The target is small ribosomal subunit protein uS8 from Brucella canis: MSVSDPLGDMLTRIRNAVGRKKTKVSTPASKLRARVLDVLQAEGYIRGYTQSEFENGKAEIEIELKYYEGVPVIREITRVSKPGRRVYVSVKSIPQVANGLGISILSTPKGVMADHEAREQNVGGELLCRIF

The starting nanobody, numbered sequentially: EVQLVESGGGVVQPGGSLRLSCAASGSISSILYMYWYRQAAGIERELIATITESGLTFYVDSVKGRFTISRDNSENTMYLQMNSLRAEDTGLYYCAADILRGRILDLYWGQGTLVTVSS

Predicted starting complex, target first:
């Protein structure tokens, strides 16, 4: 059974796992999921992730969640652009999440990146999600 | 067009209370985060409170414990309850919001409402 929004599914799994104070969460592997996780790791929201491939050719990602003094580092994570309802921003319209207390992640012609990097590289794109 | 309108500002004595409102109107698909900023004379506008679409709140230290942000998503309205007001709270108070119009997300600003705390 296929998932209509694979990125949204991963973000929901993260949100639920954080709510349950789990240390790890699994999701099916994909290039987009991995690119988003690279940004989350680089920005300090997760400890990291590992990808495993099984004999049936399917790959899974295990995400290591991050907490500070018992409080999840990811306070809120929101899917913005969805299949069937895509959301785009120009570089001039990229919002700051809570005046820099969080990030947005964009898919741009120059790659998947955080809002501050997209501004630095002067590119807009699809607004994938927001983290606070 | 989207419009944010603040109200509830006025003159109040130190220790007093005020409740600010910010109503969003126009062609709105959804509102993500909403914000209160304030600007004292000669100072850059500063973020003082944030509320997410799920109701998670954040405050700067100078207002924590005295101010409470809330929102009513059914009315596209945000509130700031300001208690134990001090002279340093005097300034223009702006609401701001991340508003989705169709497929475009942008930051919108109100025009500001003046709060004066005078002894």
């Amino acid at each position: 059974m296929s998932v209509s929004d694979p990125l949204g599914d991963m973000l929901t799994r993260i949100r639920n796992a954080v709510g349950r104070k789990k240390t790890k969460v699994s999701t099916p592997a994909s290039k987009l999921r991995a690119r988003v996780l690279d940004v989350l790791q680089a920005e300090g929201y997760i400890r990291g992730y590992t990808q495993s491939e099984f004999e049936n050719g399917k790959a899974e990602i295990e995400i290591e969640l991050k907490y500070y003094e018992g409080v999840p580092v990811i306070r809120e994570i929101t899917r913005v652009s969805k299949p069937g309802r895509r959301v785009y921003v120009s570089v001039k319209s990229i919002p700051q999440v809570a005046n820099g207390l969080g990030i947005s992640i964009l898919s741009t012609p120059k790659g998947v990146m955080a809002d501050h990097e997209a501004r630095e590289q002067n590119v807009g794109g699809e607004l994938l999600c927001r983290i606070f | 067009e989207v419009q944010l309108v603040e109200s509830g500002g006025g003159v109040v004595q130190p220790g007093g209370s005020l409740r600010l409102s910010c109503a969003a109107s126009g062609s709105i698909s959804s509102i993500l985060y909403m914000y209160w900023y304030r600007q004292a004379a000669g100072i850059e506008r500063e973020l003082i409170a944030t509320i997410t679409e799920s109701g998670l709140t954040f405050y700067v230290d100078s207002v924590k414990g005295r101010f409470t942000i809330s929102r009513d998503n059914s009315e596209n309205t945000m509130y700031l309850q300001m208690n134990s007001l001090r002279a340093e709270d005097t300034g223009l108070y702006y609401c701001a919001a991340d508003i989705l119009r169709g497929r475009i997300l942008d930051l919108y600003w109100g025009q500001g409402t003046l709060v004066t705390v005078s002894s």

Every structure and every effect on binding described here comes from computation, not experiment.

Q: Is predicted binding preserved in the nanobody's Y35I/T52K mutant?

A: No, it is greatly reduced, and the starting design remains the current lead. Y35 in CDR1 hydrogen-bonds to target R130, while T52 in CDR2 hydrogen-bonds to target E76 and rests against F132. Isoleucine lacks the hydroxyl and lysine may be too long, but the mutant has no reliable pose, and neither substitution can be blamed alone.

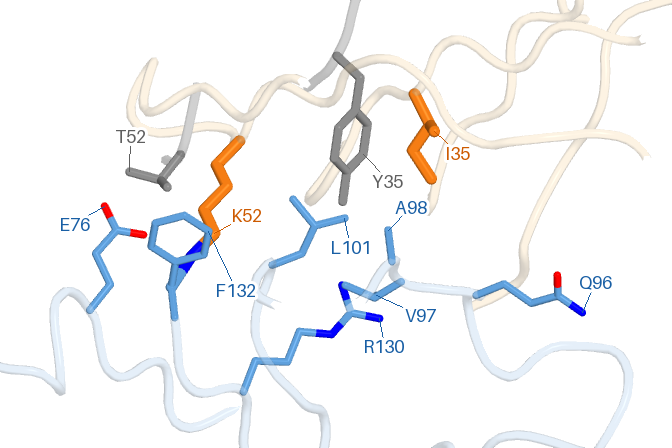
Y35I and T52K near target E76, R130 and F132, with old side chains gray, new ones orange and target residues blue. Dashes in these pictures mark polar contacts in a single prediction; the text goes by what most predictions agree on, which may be fewer bonds.

Q: Hypothetically, would Y33F with R103Q make binding worse or better?

A: Better, the prediction says, and both are kept. In CDR1, Y33 touches target V97, R130 and F132, whereas F33 keeps only R130. In CDR3, Q103 retains the backbone hydrogen bond to target Y88 and packs there instead of on R86. Removing a positive charge beside that arginine may help, but the pose shifts and the credit cannot be divided.

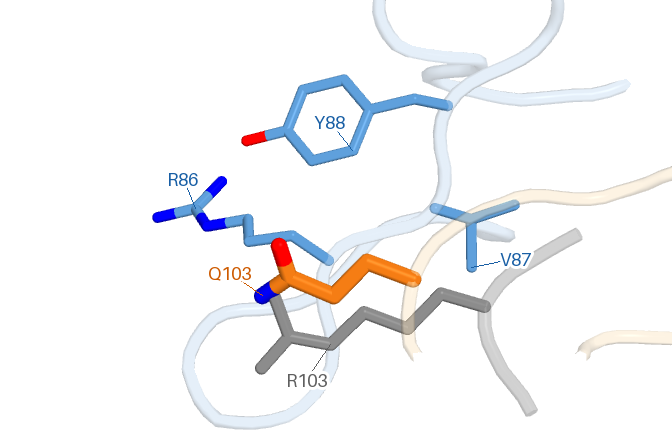
R103Q beside target R86, V87 and Y88.

Q: Up, down, or flat: predicted binding after L105Y?

A: Down, so leucine stays. L105 in CDR3 lies against target V87 and V89. Tyrosine keeps V87 and the backbone bond to target Y88, but trades V89 for L127 and R130. The binder shifts and its L56, L100 and Q103 lose packing, suggesting that the ring fits only at a cost elsewhere.

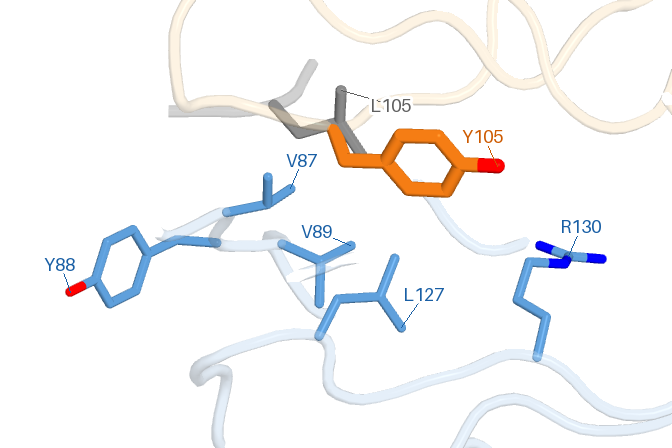
L105Y among target V87, Y88, V89, L127 and R130.

Q: Does modelled binding survive F58I?

A: It survives and improves, and I58 joins the current lead. F58 in CDR2 touches target L101 and F132, while isoleucine touches only F132, and binder Y35 gains packing on target R130. A smaller, branched side chain may suit this hydrophobic patch, though the contacts hardly explain the gain.

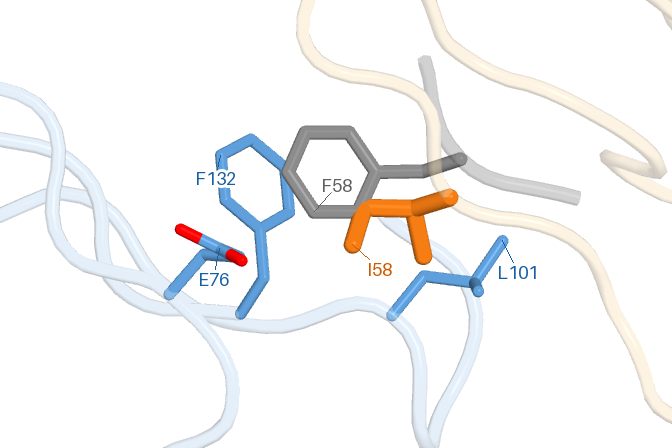
F58I near target E76, L101 and F132.

Q: Would we expect Y35W with L107S to bind worse or better?

A: Neither, and the pair is left behind. W35 gives up tyrosine's hydrogen bond and packing with target R130 to lie on V97 and A98. Binder Y37 gains a hydrogen bond to the backbone of target Q96. In CDR3, L107 has no lasting contact, and serine only grazes target S93 and P95. Gains and losses plausibly cancel.

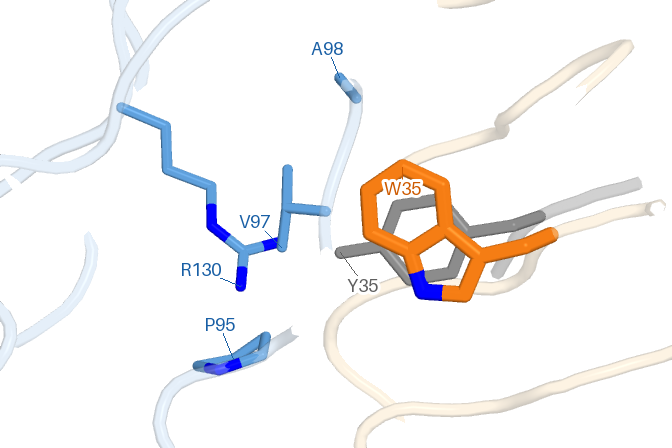
Y35W near target P95, V97, A98 and R130.

Q: Does computed binding go up, go down, or stay flat after L56K?

A: Up, and K56 is carried forward. In CDR2, leucine sets a nonpolar side chain against the target's acidic E76. Lysine keeps that packing and adds a salt bridge, which probably explains the gain, even though binder Y35 loses its packing on target R130.

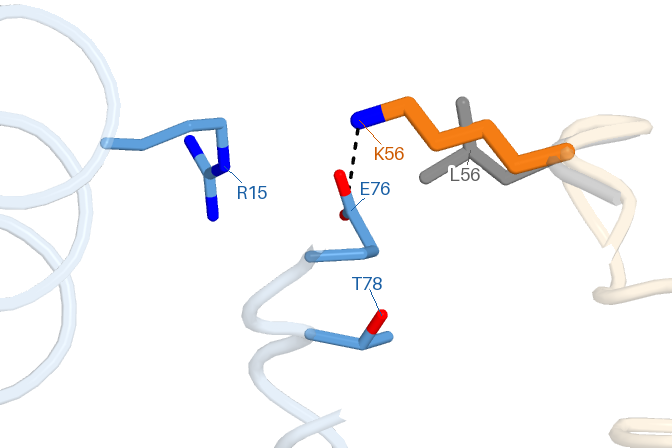
L56K near target R15, E76 and T78.

Q: Is predicted binding preserved in the Q103G mutant?

A: Yes, essentially preserved, but without a gain Q103 stays. Glycine loses glutamine's packing on target Y88 yet keeps the hydrogen bond, which needs only backbone atoms. The glutamine side chain therefore seems to contribute little.

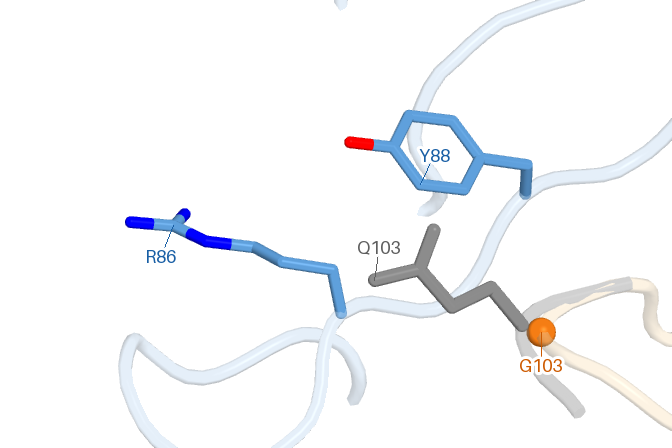
Q103G beside target R86 and Y88.

Q: Hypothetically, would L100V with I104W weaken binding or strengthen it?

A: Neither is predicted, so the current lead stands. In CDR3, the shorter V100 holds target V87 but loses R85. Where I104 only brushes target Y88, tryptophan spreads over Y88, V89 and S90. Binder L32 and L105 meanwhile lose target V87, so the added surface may merely offset the losses.

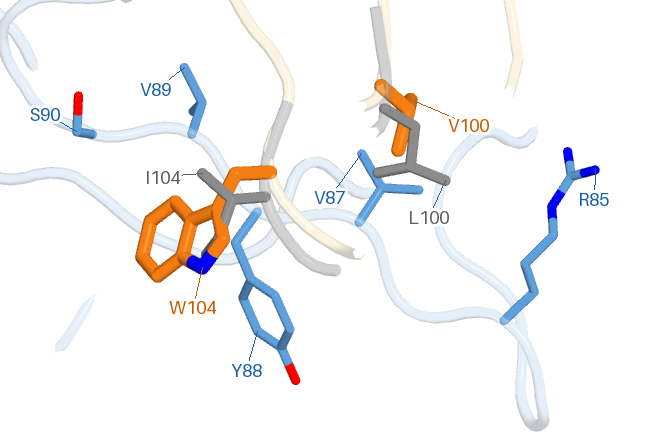
L100V and I104W along target R85, V87, Y88, V89 and S90.

Q: Up, down, or flat: modelled binding after L32Y?

A: Far down, and L32 is retained. This CDR1 leucine rests on target V87, and with tyrosine no dependable pose emerges. A larger ring with a polar tip probably does not fit this nonpolar contact.

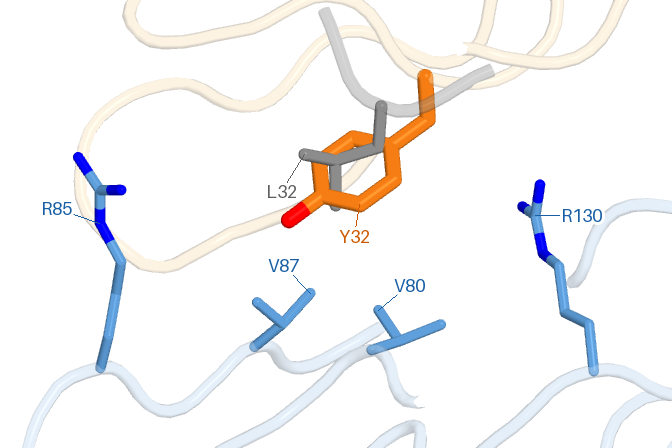
L32Y near target V80, R85, V87 and R130.

Q: Is binding expected to hold in the L32F/F33Y mutant?

A: No, it falls sharply, and neither substitution is kept. In the current lead, L32 meets target V87, and F33 now lies against target V80, R130 and F132. The mutant cannot be placed reliably. Together with L32Y, this hints that rings are unwelcome at position 32, although the new hydroxyl at 33 could also be responsible.

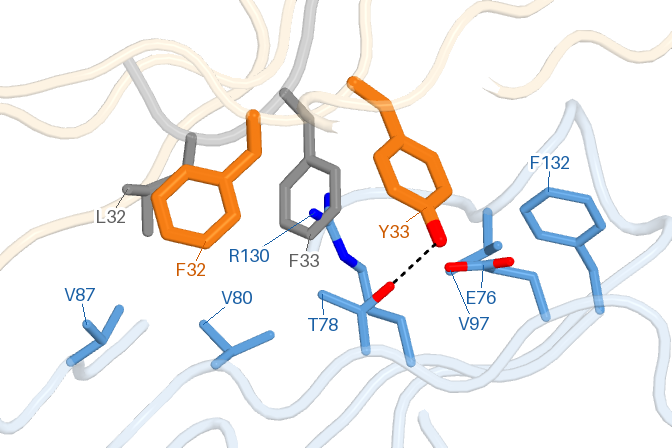
L32F and F33Y near target V80, V87, R130 and F132.

Q: Would Q103Y make predicted binding worse or better?

A: Neither, so glutamine remains. Tyrosine makes the same backbone bond and packing with target Y88. With glycine, glutamine and tyrosine faring alike, the backbone appears to do the work here.

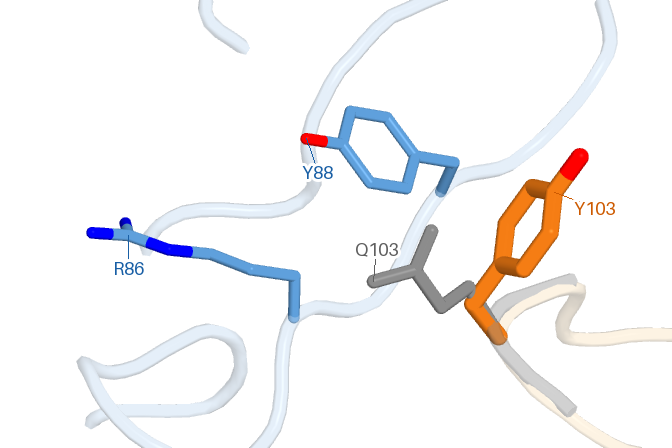
Q103Y beside target R86 and Y88.

Q: Up, down, or flat: computed binding after Y35Q?

A: Slightly down, and Y35 stays. Tyrosine hydrogen-bonds to target R130, which glutamine scarcely reaches. Binder D98 also loses its salt bridge to that arginine, and binder F33 loses target V80 and F132. New packing elsewhere, including binder I58 on target L101, may soften the loss.

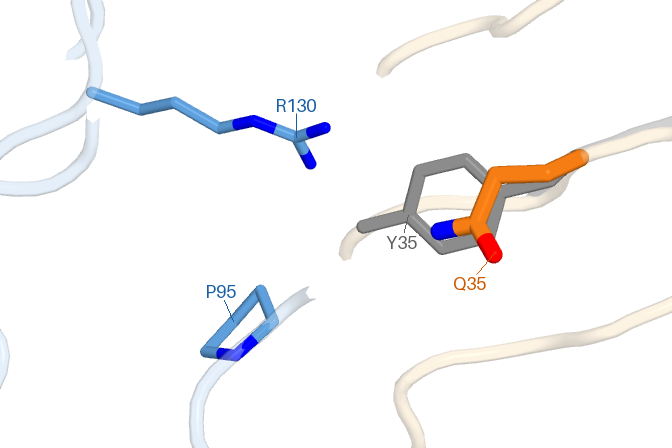
Y35Q near target P95 and R130.

Q: Is modelled binding preserved with F33Y and Q103N?

A: No, it is much reduced, and the current lead is unchanged. Y33 keeps target R130 and F132 but loses V80, and N103 keeps only the backbone bond to target Y88. The pose shifts, breaking the links from binder S30 and E53 to target R85. Since position 103 tolerates even glycine, suspicion falls on the hydroxyl at 33, though no mutant isolates it.

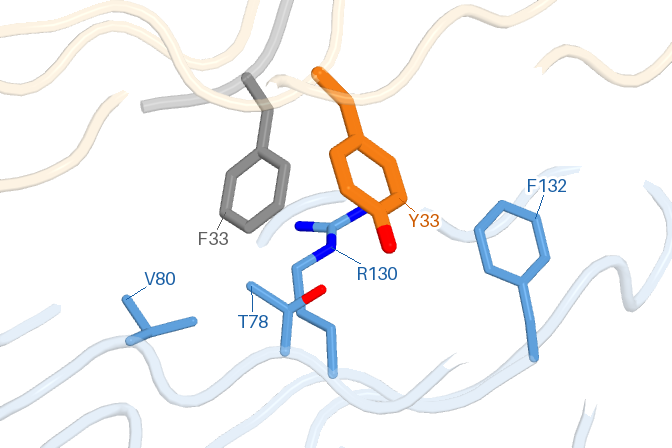
F33Y near target T78, V80, R130 and F132.

Q: Hypothetically, would S30W with I104V make this binder worse or better?

A: Slightly better by prediction, and both are adopted. In CDR1, serine's hydrogen bond to target R85 gives way to tryptophan packing on V80 and R85. V104, like isoleucine, only skims target Y88. The pose shifts: binder L32 moves from target V87 to P95, and binder F33 loses target V80 and F132. The broad indole ring is a plausible source of the gain, but the two substitutions are not tested apart.

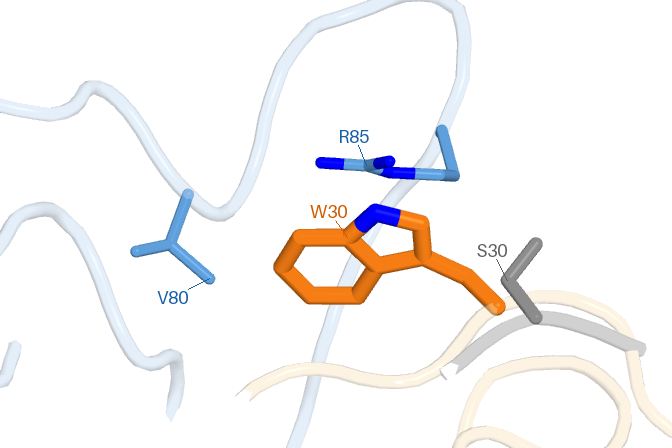
S30W beside target V80 and R85.

Q: Up, down, or flat: predicted binding after I58M with L105W?

A: Steeply down, so both are dropped. I58 now sits on target L101 and F132, and L105 on target V87, V89 and P95, with its backbone bonded to Y88. The mutant yields no trustworthy pose. Excess bulk at 105 would agree with L105Y, but methionine may contribute too.

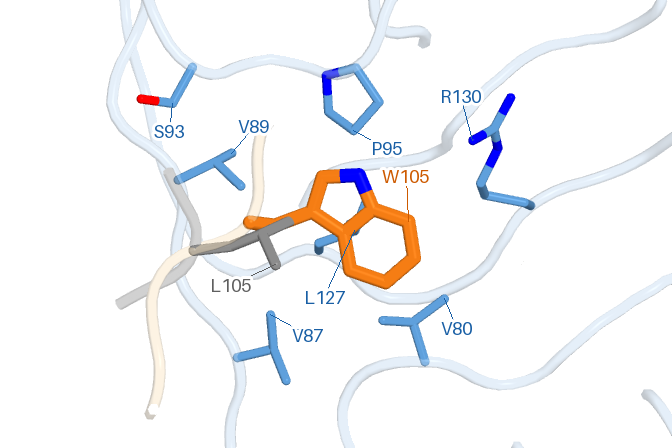
L105W among target V87, V89, P95, L127 and R130.

The best design overall carries S30W, Y33F, L56K, F58I, R103Q and I104V. It is predicted to bind far better than the start, with moderate confidence in its modelled interface.

Its sequence is: EVQLVESGGGVVQPGGSLRLSCAASGSISWILFMYWYRQAAGIERELIATITESGKTIYVDSVKGRFTISRDNSENTMYLQMNSLRAEDTGLYYCAADILRGQVLDLYWGQGTLVTVSS

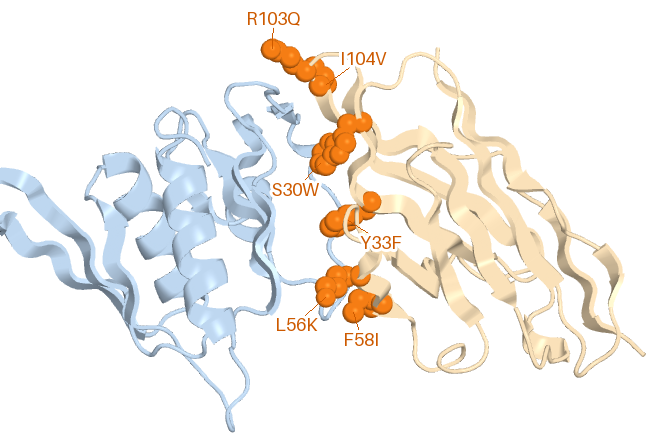
The whole final complex, with the target pale blue, the binder pale orange and side chains that differ from the start as orange spheres.

What does this target want from a binder? In CDR3, the predictions favor backbone hydrogen bonds from positions 103 and 105 to target Y88, with leucine at 105 against target V87, V89 and P95. Binder L100 covers target R85 and V87, and binder D106 hydrogen-bonds to target S93. The side chains at 103 and 104 seem freer to vary.

In CDR1, they favor leucine at 32, phenylalanine at 33 against target R130, tyrosine or perhaps tryptophan at 35, and tentatively tryptophan at 30 over target V80 and R85. In CDR2, they favor isoleucine at 58 on target L101 and F132, and lysine over leucine at 56. The lysine's salt bridge is absent from the final pose, however, where binder S54 bonds to target E76 and binder E53 pairs with target R130.

The predictions argue against aromatic rings at binder positions 32 and 105, the Y35I/T52K pair and, less certainly, a hydroxyl on the ring at 33.